Ranking minibinder variants against a GYD domain-containing protein

An arginine, long and positively charged, stands at one end of a mostly helical patch on the target, a bacterial GYD domain-containing protein. The binder is a 93-residue minibinder. Every structure and every effect on binding described here is computed rather than measured.

Target sequence: MTTFFMFGKYSQEALKKISADRTRKAVHQIQKLGGTVKSVYALLGENDLVFIVNLPSAAQATIASIALARLTGISFKTSTAIPVNEFDTLMKKYA

Starting binder: SIEVPKKAIKQYIAKLKKGELDDEDFFDLTIAMGNHFEAADGMKDDPGAQAKGYAILMNFAAEIASLFRKKGLQSMLKDLQRVVKRMKELINQ

Folding the sequences together gives this model.
């Protein structure tokens, strides 16, 4: 399992559909992939929301993000994430 | 197992031949393709079987792309091409 930050923006089509269910639908589809949603935040700025998720592979995350955009009307930009303490430990090995 | 996702992909190809896929169908198809990919990727102890598994998946993708193109489903074709590009990158790692 790997952590991903999925930064989402509503498409113009999604803005026309006033629905509370888009977040629920995206969570459901992530669960169908064998993943879990750790947190969802609405963002005040460039992006509209962020999903913090665990998924079994980067391949599945990339493939699913493309299909999820079609299903939910949410355009995702996805980053693999590690805890900052783990990142710092890794950097000490190369210091 | 590779046989379960393979059967699912064939069912979606048959559906597409008769009509169109909606967005939920497309999502489920990409899950099946991803599962087929993971099954082939897991055949590390048999490189011949692994290569055959990847080739079967790429042949499915080519057939689906041809059907999307023939039916004028340009948006789905573009997204399928993005999926195929990513799978090829992962194979070459």

Each round compares a variant with the working design, meaning the best so far. Changes are always in the binder.

Round 1. Does D79L disrupt association with the target? It replaces an aspartate in binder helix 4, whose contacts are unknown because the starting design cannot be placed reliably.

Result: Yes, predicted association weakens. Trading the charge for a nonpolar leucine leaves the placement uncertain, and the change is dropped.

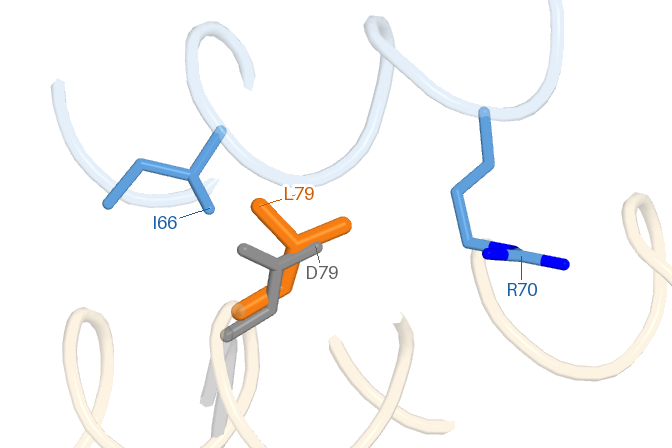
D79L, with the old side chain in gray, the new one in orange and target I66 and R70 in blue. In every panel, a dashed line is a polar contact in that particular model; a bond that most other predictions lack is treated as absent in the text.

Round 2. Does E38T improve recognition of the target? This glutamate in binder helix 2 has no established partner.

Result: No, modelled recognition worsens. The shorter, neutral threonine yields no dependable pose to explain why, and the glutamate stays.

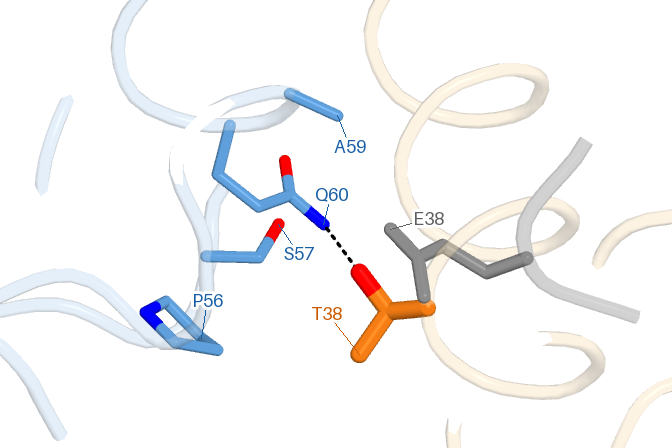
E38T beside target P56, S57, A59 and Q60.

Round 3. A basic question: what does D23W+V83L do to affinity? It enlarges an aspartate in helix 2 and a valine in helix 4, neither with known contacts.

Result: It reduces predicted affinity. The complex remains ill defined, and neither change can be blamed alone.

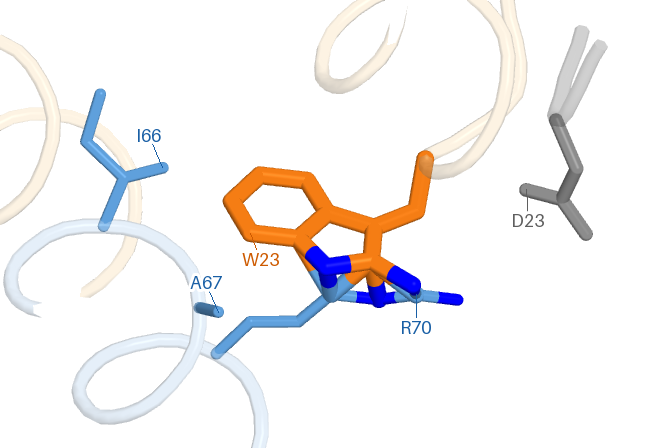
D23W near target I66, A67 and R70, with the old binder laid onto the new pose.

Round 4. Does F26D+F27V leave binding unchanged? It removes neighbouring aromatic rings from helix 2, both of uncertain role.

Result: No, computed binding goes down. With no trustworthy pose the cause is unclear, and the pair is set aside.

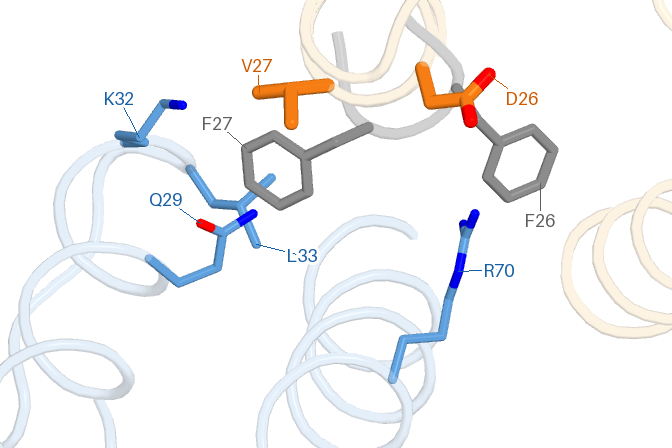
F26D+F27V with target Q29, K32, L33 and R70, the old binder overlaid on the new pose.

Round 5. Briefly: D28Y+D79W and binding? Aspartates in helices 2 and 4, their partners undetermined, become large aromatics.

Result: The pair impairs predicted binding. No reliable interface emerges, and the starting sequence remains the working design.

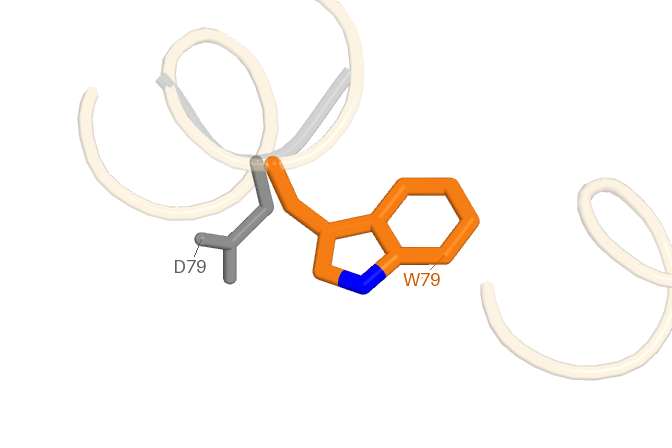
D79W, with the old binder laid onto the new pose and no target residue near enough to draw.

Round 6. Does N35Y disrupt association? The contacts of this helix 2 asparagine cannot be assigned in the working design.

Result: Yes, modelled association suffers. The tyrosine variant cannot be positioned with confidence either, so it is discarded without a structural explanation.

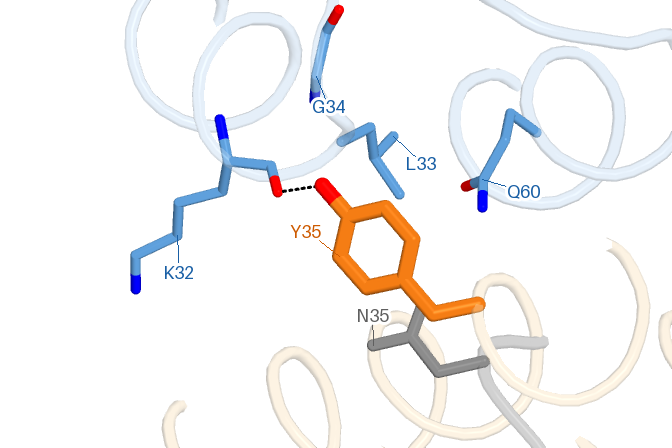
N35Y beside target K32, L33, G34 and Q60.

Round 7. Does F27Y+R82V confer better recognition? It adds a hydroxyl to a ring in helix 2 and removes a positive charge from helix 4, at positions with no settled contacts.

Result: No, predicted recognition worsens. The pose is still in doubt, and the two effects cannot be separated.

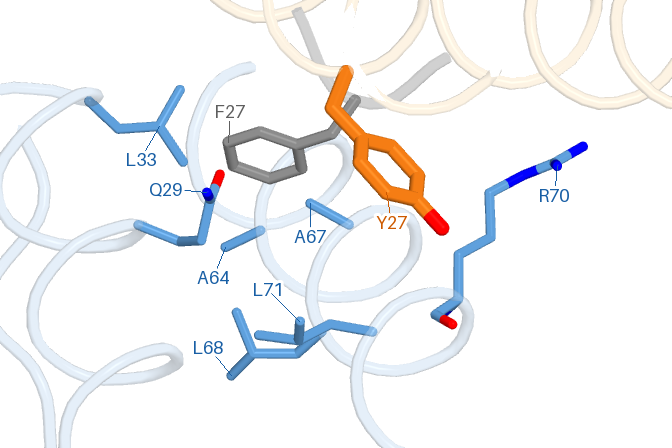
F27Y among target residues including L33, A67, R70 and L71.

Round 8. What does F27I do to affinity? The helix 2 phenylalanine, its partners unknown, becomes a smaller, branched hydrophobic residue.

Result: It raises predicted affinity greatly, and F27I enters the working design. The binder now has a well-defined pose, with I27 resting against target A67 and R70. Isoleucine probably fits this spot better than an aromatic ring. The similar valine fares poorly in round 4, but F26D accompanies it there.

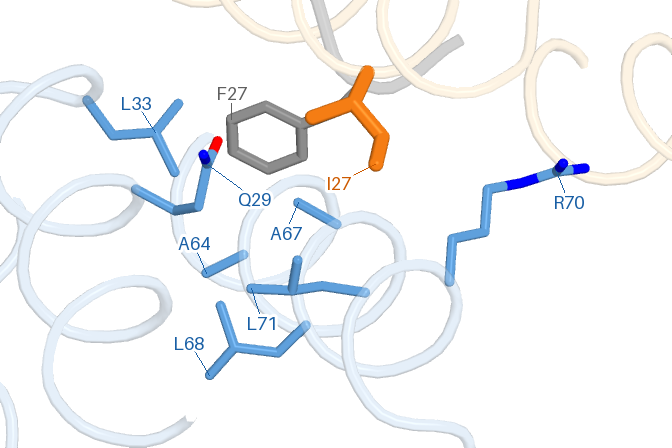
F27I among target residues including L33, A67, R70 and L71.

Round 9. Does N35Y leave binding unchanged in this new background? Binder N35 hydrogen-bonds to target Q60 and to the backbone of target K32.

Result: No, computed binding falls sharply. The tyrosine bonds to the backbone of target K32 and G34 and lies against L33, but the Q60 bond disappears, and binder E38 loses contact with target P56. The ring's bulk may shift helix 2 at a cost the new contacts cannot repay.

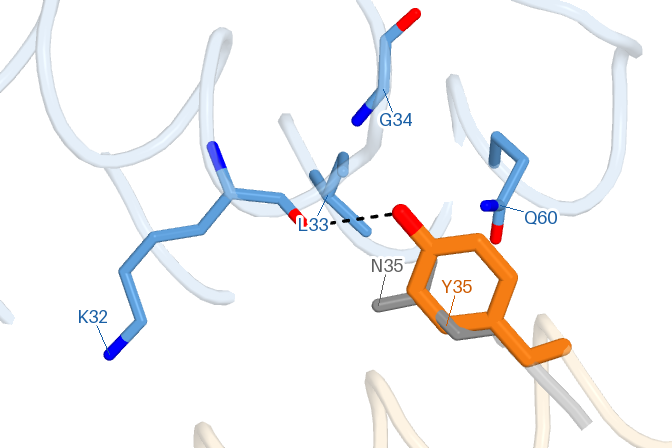
N35Y with target K32, L33, G34 and Q60.

Round 10. Briefly: S75N and binding? This helix 4 serine holds target R70 through hydrogen bonding that includes a backbone bond.

Result: No appreciable effect is predicted. Asparagine keeps the same bonds, which suggests that either small polar residue serves. The working design retains serine.

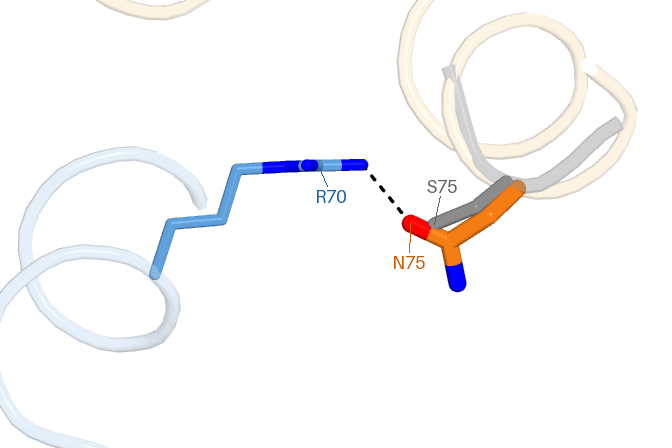
S75N beside target R70.

Round 11. Does I31M+E38S disrupt association? In binder helix 2, I31 lies against target K32 and L33, while E38 contacts target P56 and Q60 and hydrogen-bonds to S57.

Result: Yes, predicted association is severely disrupted, and the pose becomes unreliable. Serine may be too short to reach the target's loop, or flexible methionine may fit less snugly, but neither is tested alone.

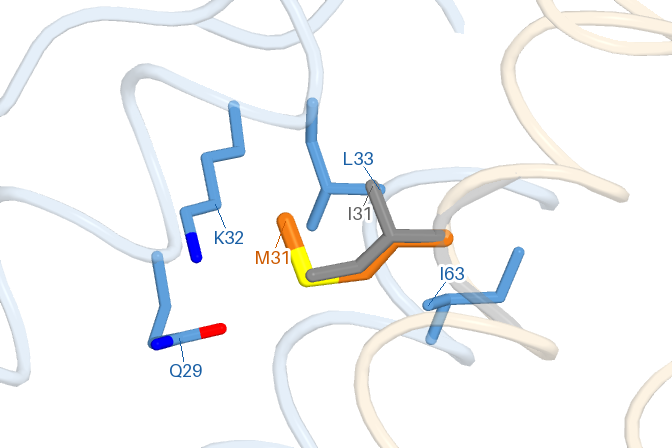
I31M near target Q29, K32, L33 and I63, with the variant laid onto the earlier pose.

Round 12. Does D79T improve recognition? Binder D79 now sits against target I66 and forms a salt bridge with target R70.

Result: No, modelled recognition is far worse, and the binder has no dependable placement. Neutral threonine cannot form the salt bridge, which is the likely cause.

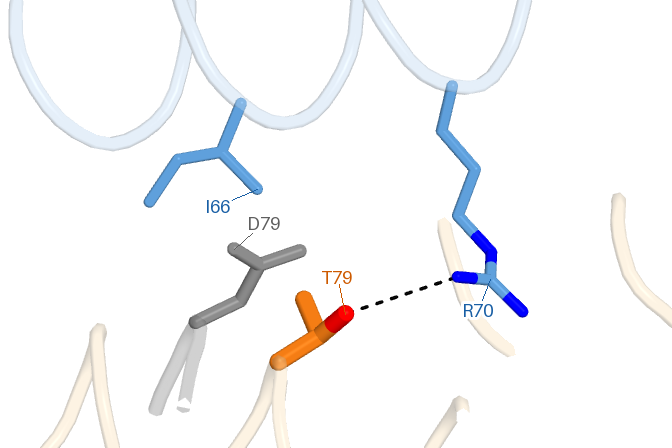
D79T beside target I66 and R70.

Round 13. Put simply, what does D79F do to affinity? An aromatic ring replaces the same aspartate, the partner of target I66 and R70.

Result: It reduces predicted affinity drastically, again leaving no credible pose. A hydrophobic ring might suit target I66, but the charge pairing with R70 appears to matter more.

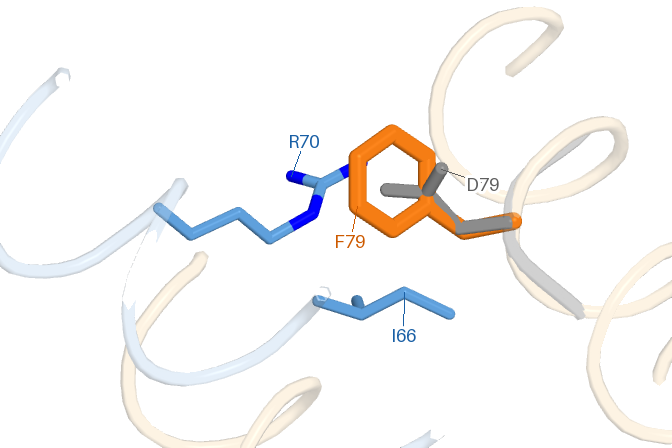
D79F near target I66 and R70, with the variant overlaid on the earlier pose.

Round 14. Does T30L leave binding unchanged? This helix 2 threonine only grazes target I63.

Result: No, predicted binding goes up, and T30L is carried forward. The leucine brushes both I63 and I66 of the target. A longer, nonpolar side chain plausibly suits these isoleucines, although such light contact explains the gain only partly.

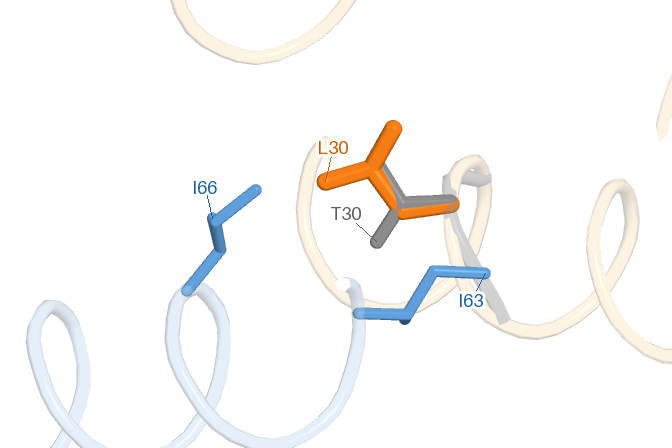
T30L beside target I63 and I66.

Round 15. In short: I31W+N35E and binding? Binder I31 leans on target K32 and L33, and binder N35 hydrogen-bonds to target Q60 and the K32 backbone.

Result: Computed binding is badly impaired. The tryptophan meets target L33, Q60 and I63, while the glutamate loses the hydrogen bonds and merely skims Q60. Binder E24 gains a salt bridge to target K32, among other new contacts, but binder I27 parts from target R70, and binder E38 no longer rests on target P56 and Q60. Either change could be pushing the interface into a poorer arrangement.

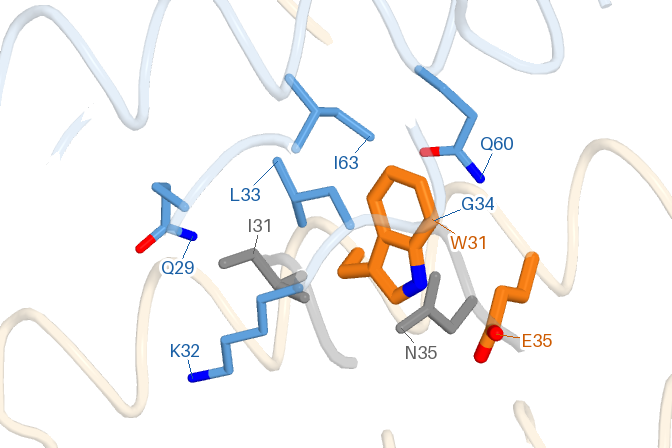
I31W+N35E among target residues including K32, L33, Q60 and I63.

Round 16. Does V83L disrupt association? This helix 4 valine nestles against target I63.

Result: Yes, predicted association weakens. Leucine reaches target T62 as well as I63, and binder R82 and R86 gain contacts with target S65 and T62 respectively. However, binder N35 loses its hydrogen bonds, and binder E38 leaves target P56. Extra bulk on helix 4 may lever part of helix 2 away.

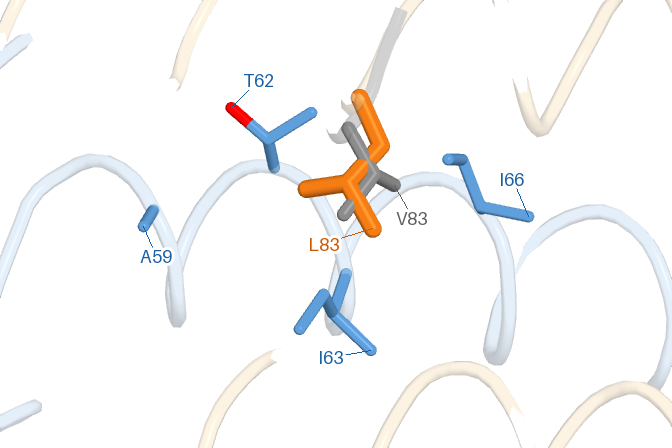
V83L beside target A59, T62, I63 and I66.

Round 17. Does G34L+R86T confer better recognition? Binder G34, in helix 2, makes only faint contact with target Q60 and I63, and binder R86, in helix 4, lies against target A58.

Result: No, modelled recognition worsens. The leucine presses on target Q60 and I63, and the threonine meets A58 and A59 and hydrogen-bonds to T62. Despite further gains elsewhere, binder I27 loses target R70, and binder I31 and N35 lose their hold on target K32. Filling the space beside the glycine may displace helix 2, though the pair hides which change is responsible.

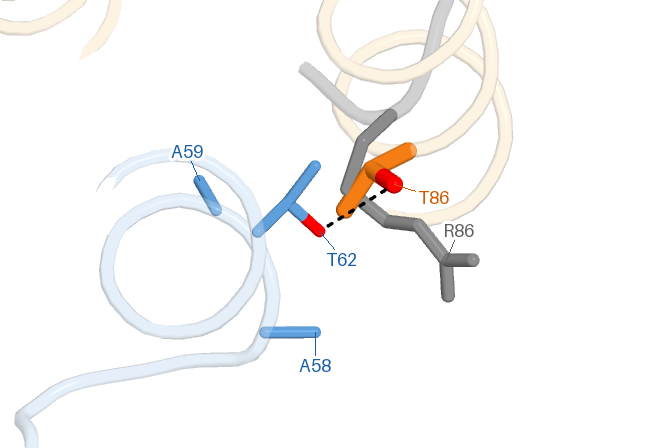
R86T beside target A58, A59 and T62.

Round 18. What does M76E+R86V do to affinity? In binder helix 4, M76 just reaches target R70, and R86 contacts target A58.

Result: It raises predicted affinity, and both changes are kept. The valine covers target A58, A59 and T62, while the glutamate remains at the fringe of R70. Binder I27 gains target L71, and binder L90 loses target A58. Compact valine may suit those small side chains, and glutamate may attract the arginine, but neither can be credited alone.

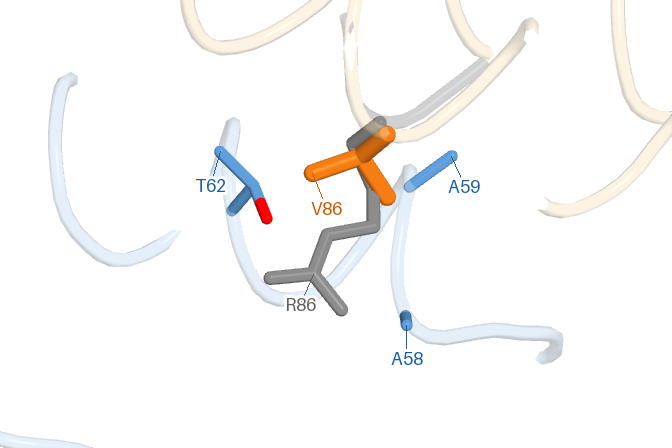
R86V beside target A58, A59 and T62.

The best design overall is F27I+T30L+M76E+R86V, which has a confidently modelled interface and is predicted to bind far better than the start.

Final binder: SIEVPKKAIKQYIAKLKKGELDDEDFIDLLIAMGNHFEAADGMKDDPGAQAKGYAILMNFAAEIASLFRKKGLQSELKDLQRVVKVMKELINQ

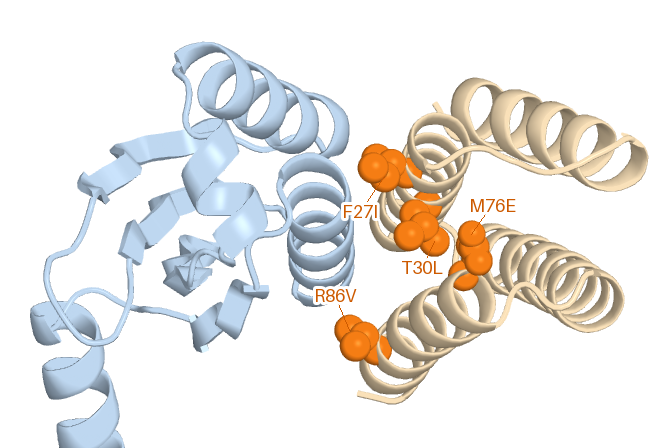
The final complex, with the target pale blue, the binder pale orange and side chains that differ from the start as orange spheres.

What does this target want from a binder? The predictions favor aliphatic side chains of modest size along helices 2 and 4. The clearest case is binder I27, against target A67, R70 and L71. Binder L30 rests on target I66 in the final model, I31 on target K32 and L33, and V83 on target I63. Binder V86 covers target A58, A59 and T62, although it is tested only alongside E76.

Around this core, the predictions favor specific polar partners. Target R70 takes a salt bridge from binder D79, another from binder D23, and hydrogen bonds from serine or asparagine at binder position 75. Binder D28 pairs with target K32, N35 links target K32 and Q60, and E38 reaches the target loop at P56 and S57.

The predictions argue against replacing binder D79, shortening E38, placing an aromatic ring at position 27, or enlarging N35 or V83. Bulk at binder positions 31 and 34 is also suspect, on the evidence of paired changes only. Added contacts do not pay in the variants that lose the hydrogen bonding of binder N35.